The target is the twitching motility protein PilT from Anaerofustis, or possibly one domain of it: MVKIIGGAEGTGKTKRLIDLANNENKETKGLQVYIDSSLNHSREVMTQIRFINTSEFHIASSEMFFGFLCGLIAGNYDITKIYIDDILSIINAKHLETAIAFLDQLEAFTKEYECDITLTLGARDEDELNLLKKYEYQEA

The starting design is a 65-residue minibinder: DDESDADANSPNPVIRARARRFLRSAKDLTTAGLDALLAAPARYLDDVPLYRRLYEGTRRRRARQ

Predicted starting complex, target first:
Amino acid sequence: MVKIIGGAEGTGKTKRLIDLANNENKETKGLQVYIDSSLNHSREVMTQIRFINTSEFHIASSEMFFGFLCGLIAGNYDITKIYIDDILSIINAKHLETAIAFLDQLEAFTKEYECDITLTLGARDEDELNLLKKYEYQEA
Amino acid sequence: DDESDADANSPNPVIRARARRFLRSAKDLTTAGLDALLAAPARYLDDVPLYRRLYEGTRRRRARQ
Repeated sequence: MVKIIGGAEGTGKTKRLIDLANNENKETKGLQVYIDSSLNHSREVMTQIRFINTSEFHIASSEMFFGFLCGLIAGNYDITKIYIDDILSIINAKHLETAIAFLDQLEAFTKEYECDITLTLGARDEDELNLLKKYEYQEA
Repeated sequence: DDESDADANSPNPVIRARARRFLRSAKDLTTAGLDALLAAPARYLDDVPLYRRLYEGTRRRRARQ
């Protein structure tokens, strides 16, 4: 299942994702992974959660990021939760509409591998919010 | 090809399961995605030689088509 934390820049999406990851880690079995495009928040995430900086691996497209996720899962059966901060920055997408097919691909991924994803993204207007209606969406 | 088939039918159940999971995942990857799969092999993948063999076999099969 893909869950989305939305909101404009500066609305606390990252803080909410970090707080969620740290709080859910106490009750979640298996391994949790937190994925970001920088190390700026790595010290705020509990040490039990594996922090990954996608910039280290030069990930810059949805095709690359999906392959990276597949490699991560192939190497470790115990991953049950993935937290992804600022998905549009990770895949280098300028607009949400160009990423909707990728979000659908992530939904299929969560069912195939029994691994839940919670991610943040910026949705700036009603047209973009309408594109997200099929997902579990929460405003930050 | 032959190396990928051997791993997917390995008498070692761990190798067999990992090979079959990889091959199932690879069907849905673009070439860029397949290349990115190995981007952090030593940090996040147990048995890097296995995944490199499976990657190379997949690349060879795609090159034939």

The site centers on the target helix running from Glu63 to Gly75. Its Gly67, Gly71, Ala74 and Gly75 leave a shallow surface, bordered by larger hydrophobic residues such as Met64, Phe66, Phe68 and Ile73. The target's Glu112 and Tyr113 lie on one side, facing the binder's second helix, and its Glu56 and Phe57 lie on the other, facing the third. Every structure and binding effect here is computed, not measured. Each variant makes one substitution in the binder and is compared with the best design so far.

Changing arginine 24 to tyrosine is predicted to destabilize the complex. The arginine, in the second helix, forms a salt bridge with the target's Glu112, which a neutral ring cannot replace. That is a plausible cause, but the model cannot place this variant reliably, so the tyrosine's contacts are unknown.

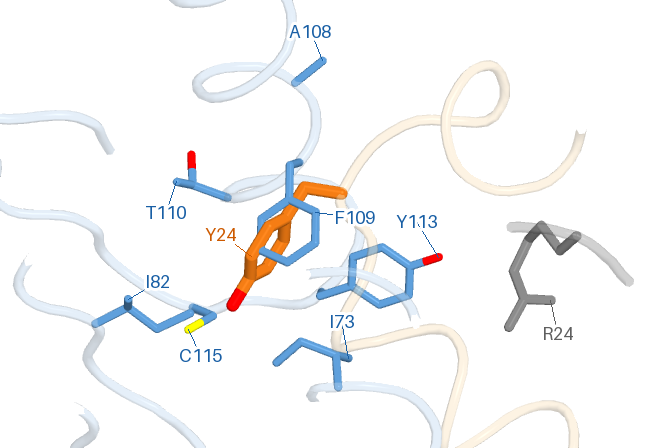
Arginine 24 (gray) to tyrosine (orange), laid onto the earlier pose, with target residues including Ile73, Phe109 and Tyr113 in blue. In every panel, a dashed line is a polar contact in that particular model; the text goes by what most predictions agree on, which may be fewer bonds.

With serine 25 to leucine, predicted binding is greatly improved. The serine, also in the second helix, touches the target's Cys70 and hydrogen-bonds to its Tyr113. Leucine gives up the hydrogen bond but rests against both residues and reaches Ile73 and Ala74 as well. Covering this nonpolar patch seems to outweigh both the lost bond and a lost contact between binder Ala39 and target Phe57. Leu25 is carried forward.

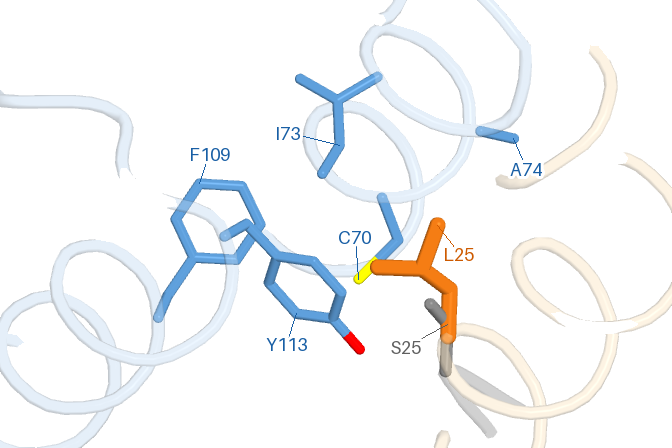
Serine 25 to leucine, beside target Cys70, Ile73, Ala74 and Tyr113.

Computed binding goes up on changing proline 41 to leucine in the third helix. Proline contacts only the target's Gly71, while leucine covers Ala74 too, and binder Arg43 gains a contact with target Phe57. Leucine also restores the backbone amide hydrogen that proline lacks, so a steadier helix may contribute. This substitution is kept.

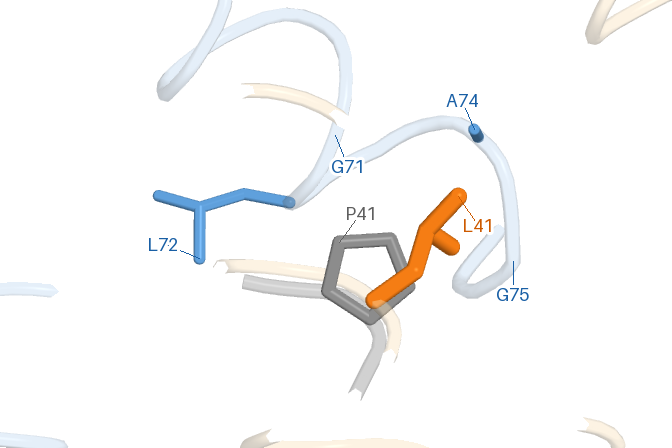
Proline 41 to leucine, with target Gly71, Leu72, Ala74 and Gly75.

Alanine 8 to aspartate leaves predicted binding essentially unchanged. The position is in the first helix, and neither side chain makes a lasting contact with the target, so the added charge presumably has little to act on. Alanine stays.

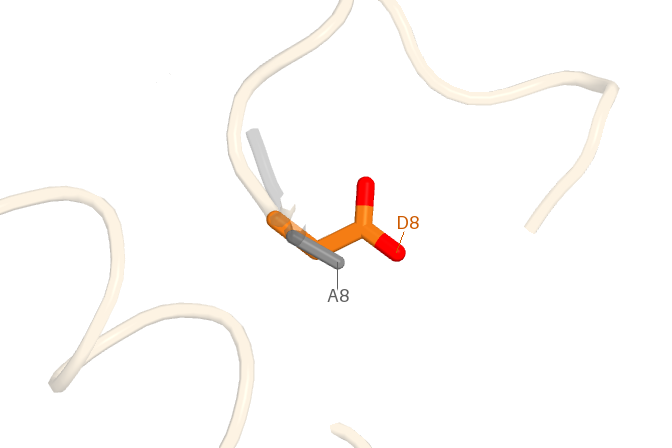
Alanine 8 to aspartate, with no target residue near enough to draw.

Leucine 29 to lysine makes the design much less likely to bind, by the model. From the loop after the second helix, leucine lies against the target's Phe66 and Gly67. The lysine variant has no dependable bound arrangement, but a charge would probably be costly to bury on such a nonpolar surface.

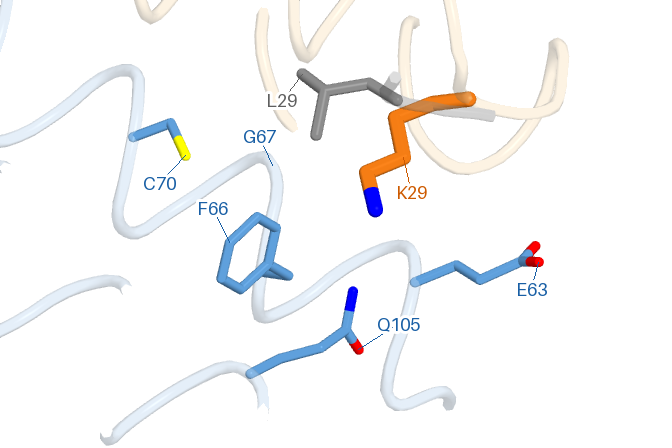
Leucine 29 to lysine, near target Glu63, Phe66, Gly67 and Cys70.

Changing leucine 37 to proline is predicted to destabilize the complex severely. This third-helix leucine covers the target's Gly67, Cys70 and Gly71. Proline offers less reach and may distort the helix, although the modelled complex is too uncertain to show what happens.

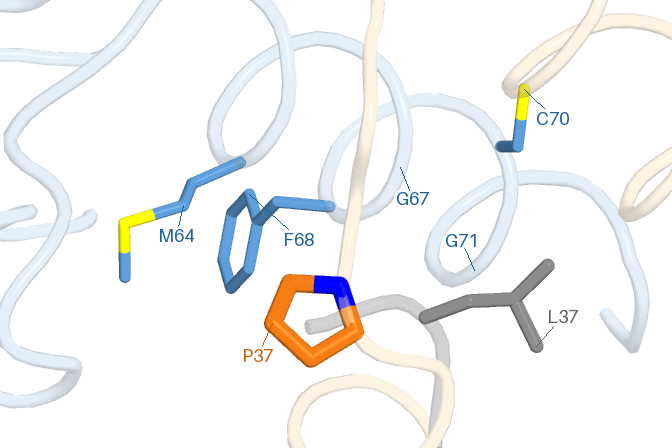
Leucine 37 to proline, superimposed on the earlier pose, with target Gly67, Cys70 and Gly71.

For leucine 29 to tyrosine, computed binding goes down sharply. The ring keeps the contact with target Phe66 but trades Gly67 for Cys70, while binder Tyr44 picks up target Phe68. Taken with the lysine result, this suggests that the loop needs a compact, wholly nonpolar side chain that can settle close to the glycine.

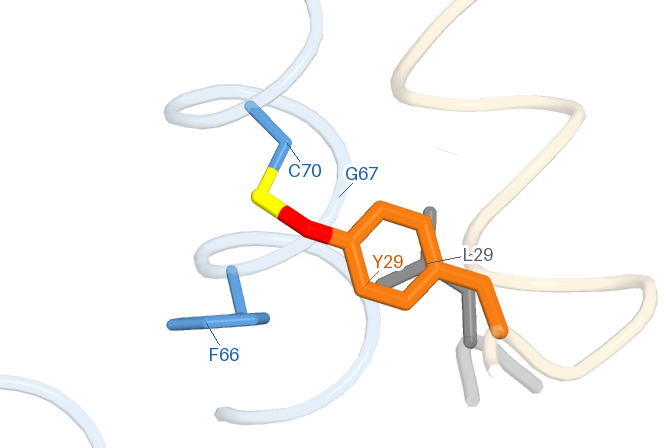
Leucine 29 to tyrosine, alongside target Phe66, Gly67 and Cys70.

Leucine 37 to tyrosine is predicted to stabilize the complex. Tyrosine retains the contacts with target Gly67, Cys70 and Gly71 and extends to Ala74. Glycines leave a helix's backbone exposed, which probably suits a flat ring. Elsewhere, binder Arg18 meets target Tyr77, and binder Arg21 shifts its packing from target Ala74 to Ile73 and Tyr113. The best design so far now carries Leu25, Tyr37 and Leu41.

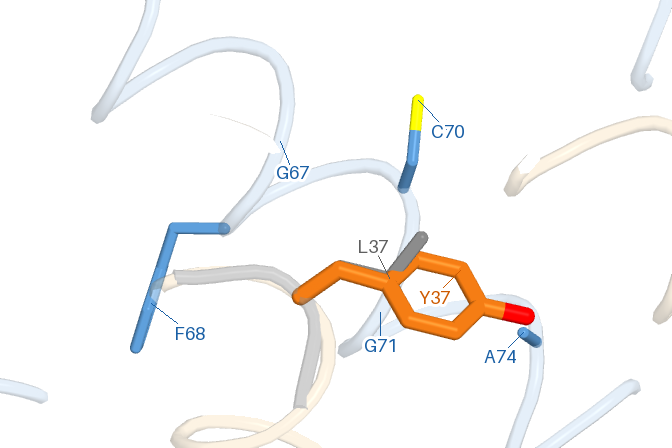
Leucine 37 to tyrosine, with target Gly67, Cys70, Gly71 and Ala74.

Predicted binding is strongly reduced by arginine 21 to glutamate. The arginine, in the second helix, hydrogen-bonds to the backbone of target Ile73 and lies against that residue and Tyr113. Glutamate finds a hydrogen bond to Tyr113 but brings its negative charge near the target's Glu112. The binder shifts, perhaps through repulsion: its Arg18 leaves target Tyr77, and its Leu25 leaves target Ile73 and Ala74.

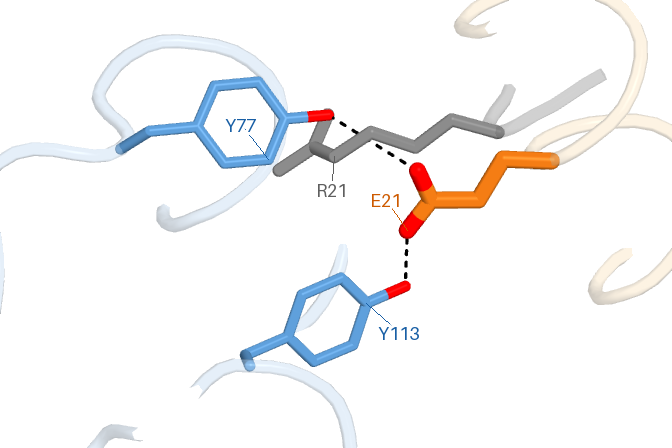
Arginine 21 to glutamate, with the old binder laid onto the new pose beside target Tyr77 and Tyr113.

With arginine 24 to proline, the design is far less likely to bind, by the model. The salt bridge to target Glu112 disappears, proline only grazes target Tyr113, and binder Arg21 loses its contact with that tyrosine. Both replacements at position 24 remove the positive charge, which argues that it matters, and proline may strain the helix besides.

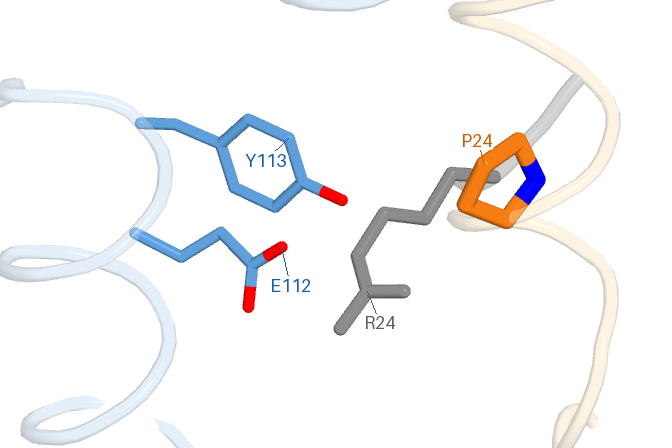
Arginine 24 to proline, next to target Glu112 and Tyr113.

Alanine 36 to valine sends computed binding steeply down. Both residues contact the target's Met64 and Phe68 from the third helix, so the differences lie elsewhere. Binder Arg18 loses target Tyr77, binder Arg21 exchanges its packing on target Ile73 and Tyr113 for contacts with Ala74, and binder Ala39 gains target Phe57. The branched side chain may be too bulky for this close approach, nudging the binder out of position.

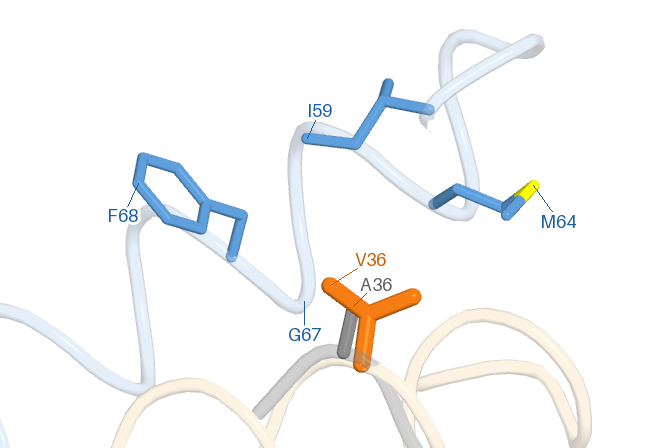
Alanine 36 to valine, among target Ile59, Met64, Gly67 and Phe68.

Changing leucine 41 to asparagine is predicted to destabilize the complex greatly. Asparagine hydrogen-bonds to the backbone of target Gly71 but gives up leucine's nonpolar contact with Gly71 and Ala74. Binder Tyr37 also loses target Gly67, and the backbone hydrogen bond between binder Asp46 and target Gly75 breaks. As at position 25, a polar bond appears to be a poor exchange for hydrophobic cover.

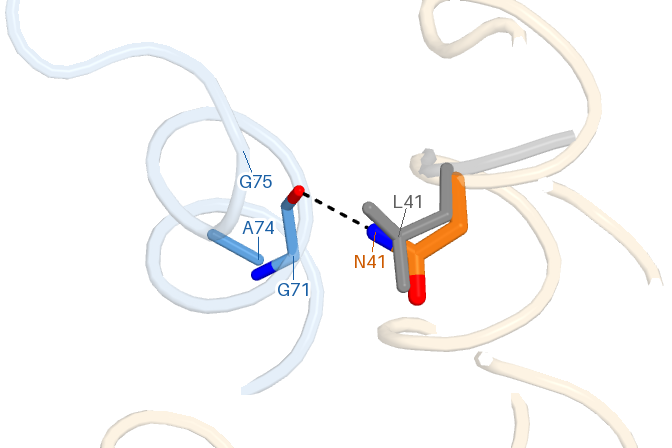
Leucine 41 to asparagine, beside target Gly71, Ala74 and Gly75.

On changing leucine 25 to tyrosine, predicted binding is much reduced. Tyrosine touches target Cys70, Glu112 and Tyr113 and hydrogen-bonds to the last, but it lacks leucine's contacts with Ile73 and Ala74. Binder Arg21 and Phe22 also lose target Ile73 and Ala74, respectively. Serine seems too small for this pocket and tyrosine too large.

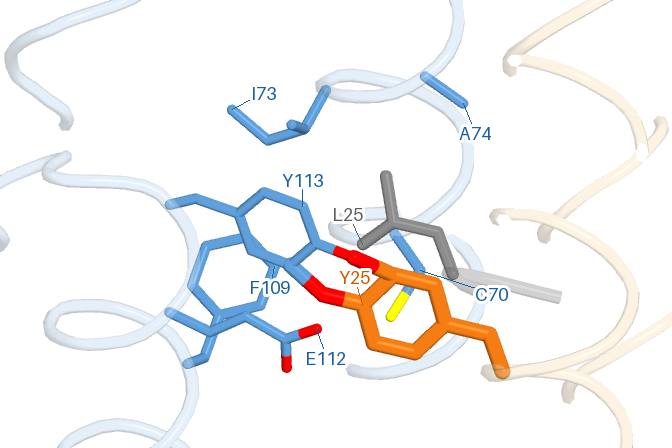
Leucine 25 to tyrosine, with target Cys70, Ile73, Ala74, Glu112 and Tyr113.

Computed binding goes down a long way with phenylalanine 22 to valine in the second helix. Both side chains contact the target's Ala74, so the contacts do not explain the result. Valine's smaller surface or weaker preference for helices could be responsible.

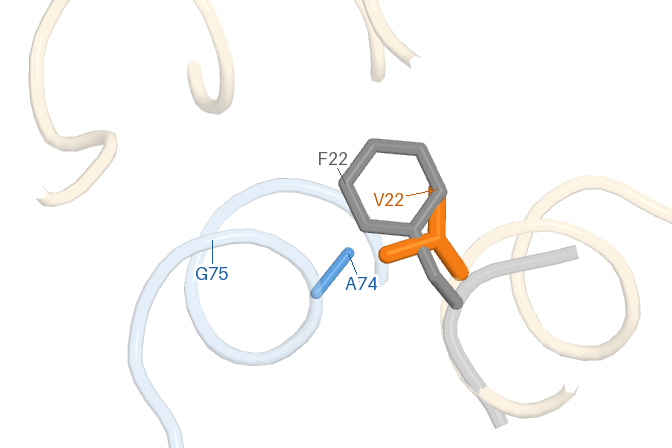
Phenylalanine 22 to valine, near target Ala74 and Gly75.

Alanine 32 to phenylalanine makes no appreciable difference to predicted binding. Early in the third helix, alanine just brushes the target's Met64, and the ring only skims Met64 and Glu63. This edge position apparently has room for bulk but gains nothing from it, and alanine is retained.

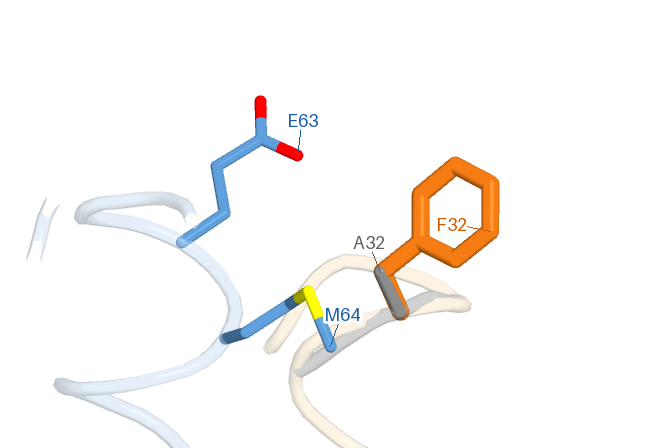
Alanine 32 to phenylalanine, by target Glu63 and Met64.

Alanine 36 to methionine leaves the design much less likely to bind, by the model. Methionine keeps target Met64 and Phe68 and adds Ile59, and binder Tyr44 gains target Phe68, yet binder Tyr37 comes away from target Gly67. Together with valine, this suggests that extra volume here disturbs the neighboring fit even when it makes new contacts.

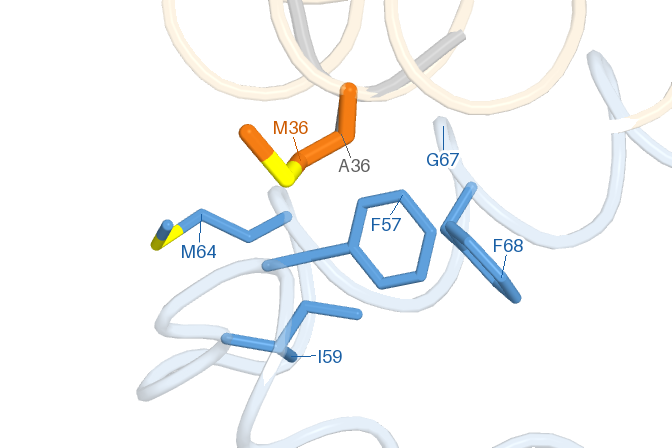
Alanine 36 to methionine, amid target Phe57, Ile59, Met64 and Phe68.

Predicted binding is about the same after changing tyrosine 44 to phenylalanine. At the end of the third helix, either ring sits against the target's Arg50, Ile52, Phe57 and Leu72, so the hydroxyl appears dispensable. The best design so far keeps its tyrosine.

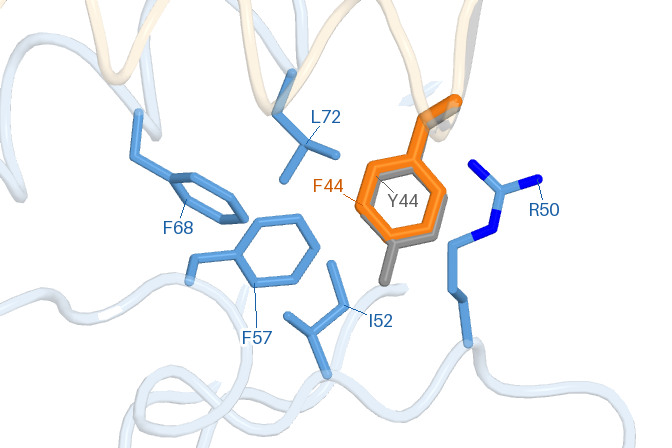
Tyrosine 44 to phenylalanine, with target Arg50, Ile52, Phe57 and Leu72.

Tyrosine 37 to isoleucine is predicted to destabilize the complex substantially. Isoleucine holds target Cys70 and Gly71 but misses Gly67 and Ala74. The contacts that binder Arg18 and Arg21 gained with the tyrosine also vanish, and Arg21 returns to target Ala74. Hydrophobicity alone seems insufficient here, and the ring's length and flatness probably count.

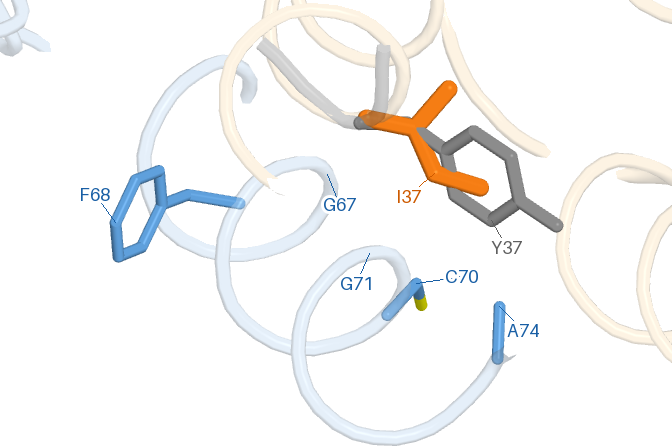
Tyrosine 37 to isoleucine, beside target Gly67, Cys70, Gly71 and Ala74.

The best design overall combines serine 25 to leucine, leucine 37 to tyrosine and proline 41 to leucine. Its predicted binding is far better than that of the start, and its interface is modelled with confidence.

Its sequence is: DDESDADANSPNPVIRARARRFLRLAKDLTTAGLDAYLAALARYLDDVPLYRRLYEGTRRRRARQ

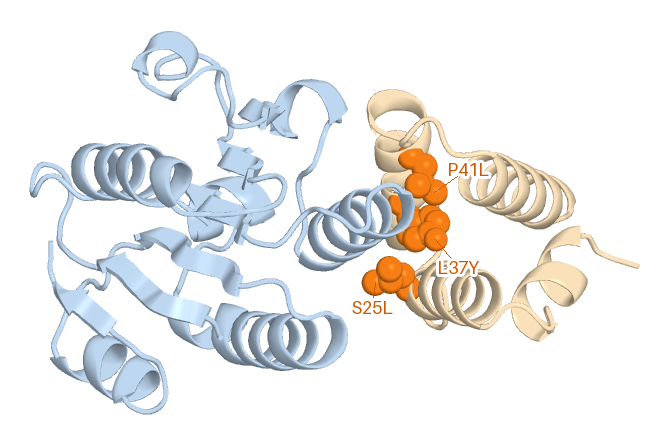
The whole final complex, with the target pale blue, the binder pale orange and the side chains that differ from the start as orange spheres.

The predictions favor a binder that covers the target's glycine-rich helix with closely fitted, largely nonpolar side chains. On the binder, that means leucine at 25 for the pocket by target Ile73 and Tyr113, leucine at 29 against target Phe66, tyrosine at 37 across target Gly67 and Gly71, and leucine at 41 reaching target Ala74. Binder position 36 does best as a small alanine, 22 prefers phenylalanine to valine, and 44 accepts either tyrosine or phenylalanine. Near the target's Glu112 and Tyr113, the model favors binder arginines at 21 and 24, while positions 8 and 32 tolerate the changes tried. It disfavors prolines in the contacting helices, negative charge near target Glu112, polar replacements for the interface leucines, and added bulk at binder positions 25, 29 and 36.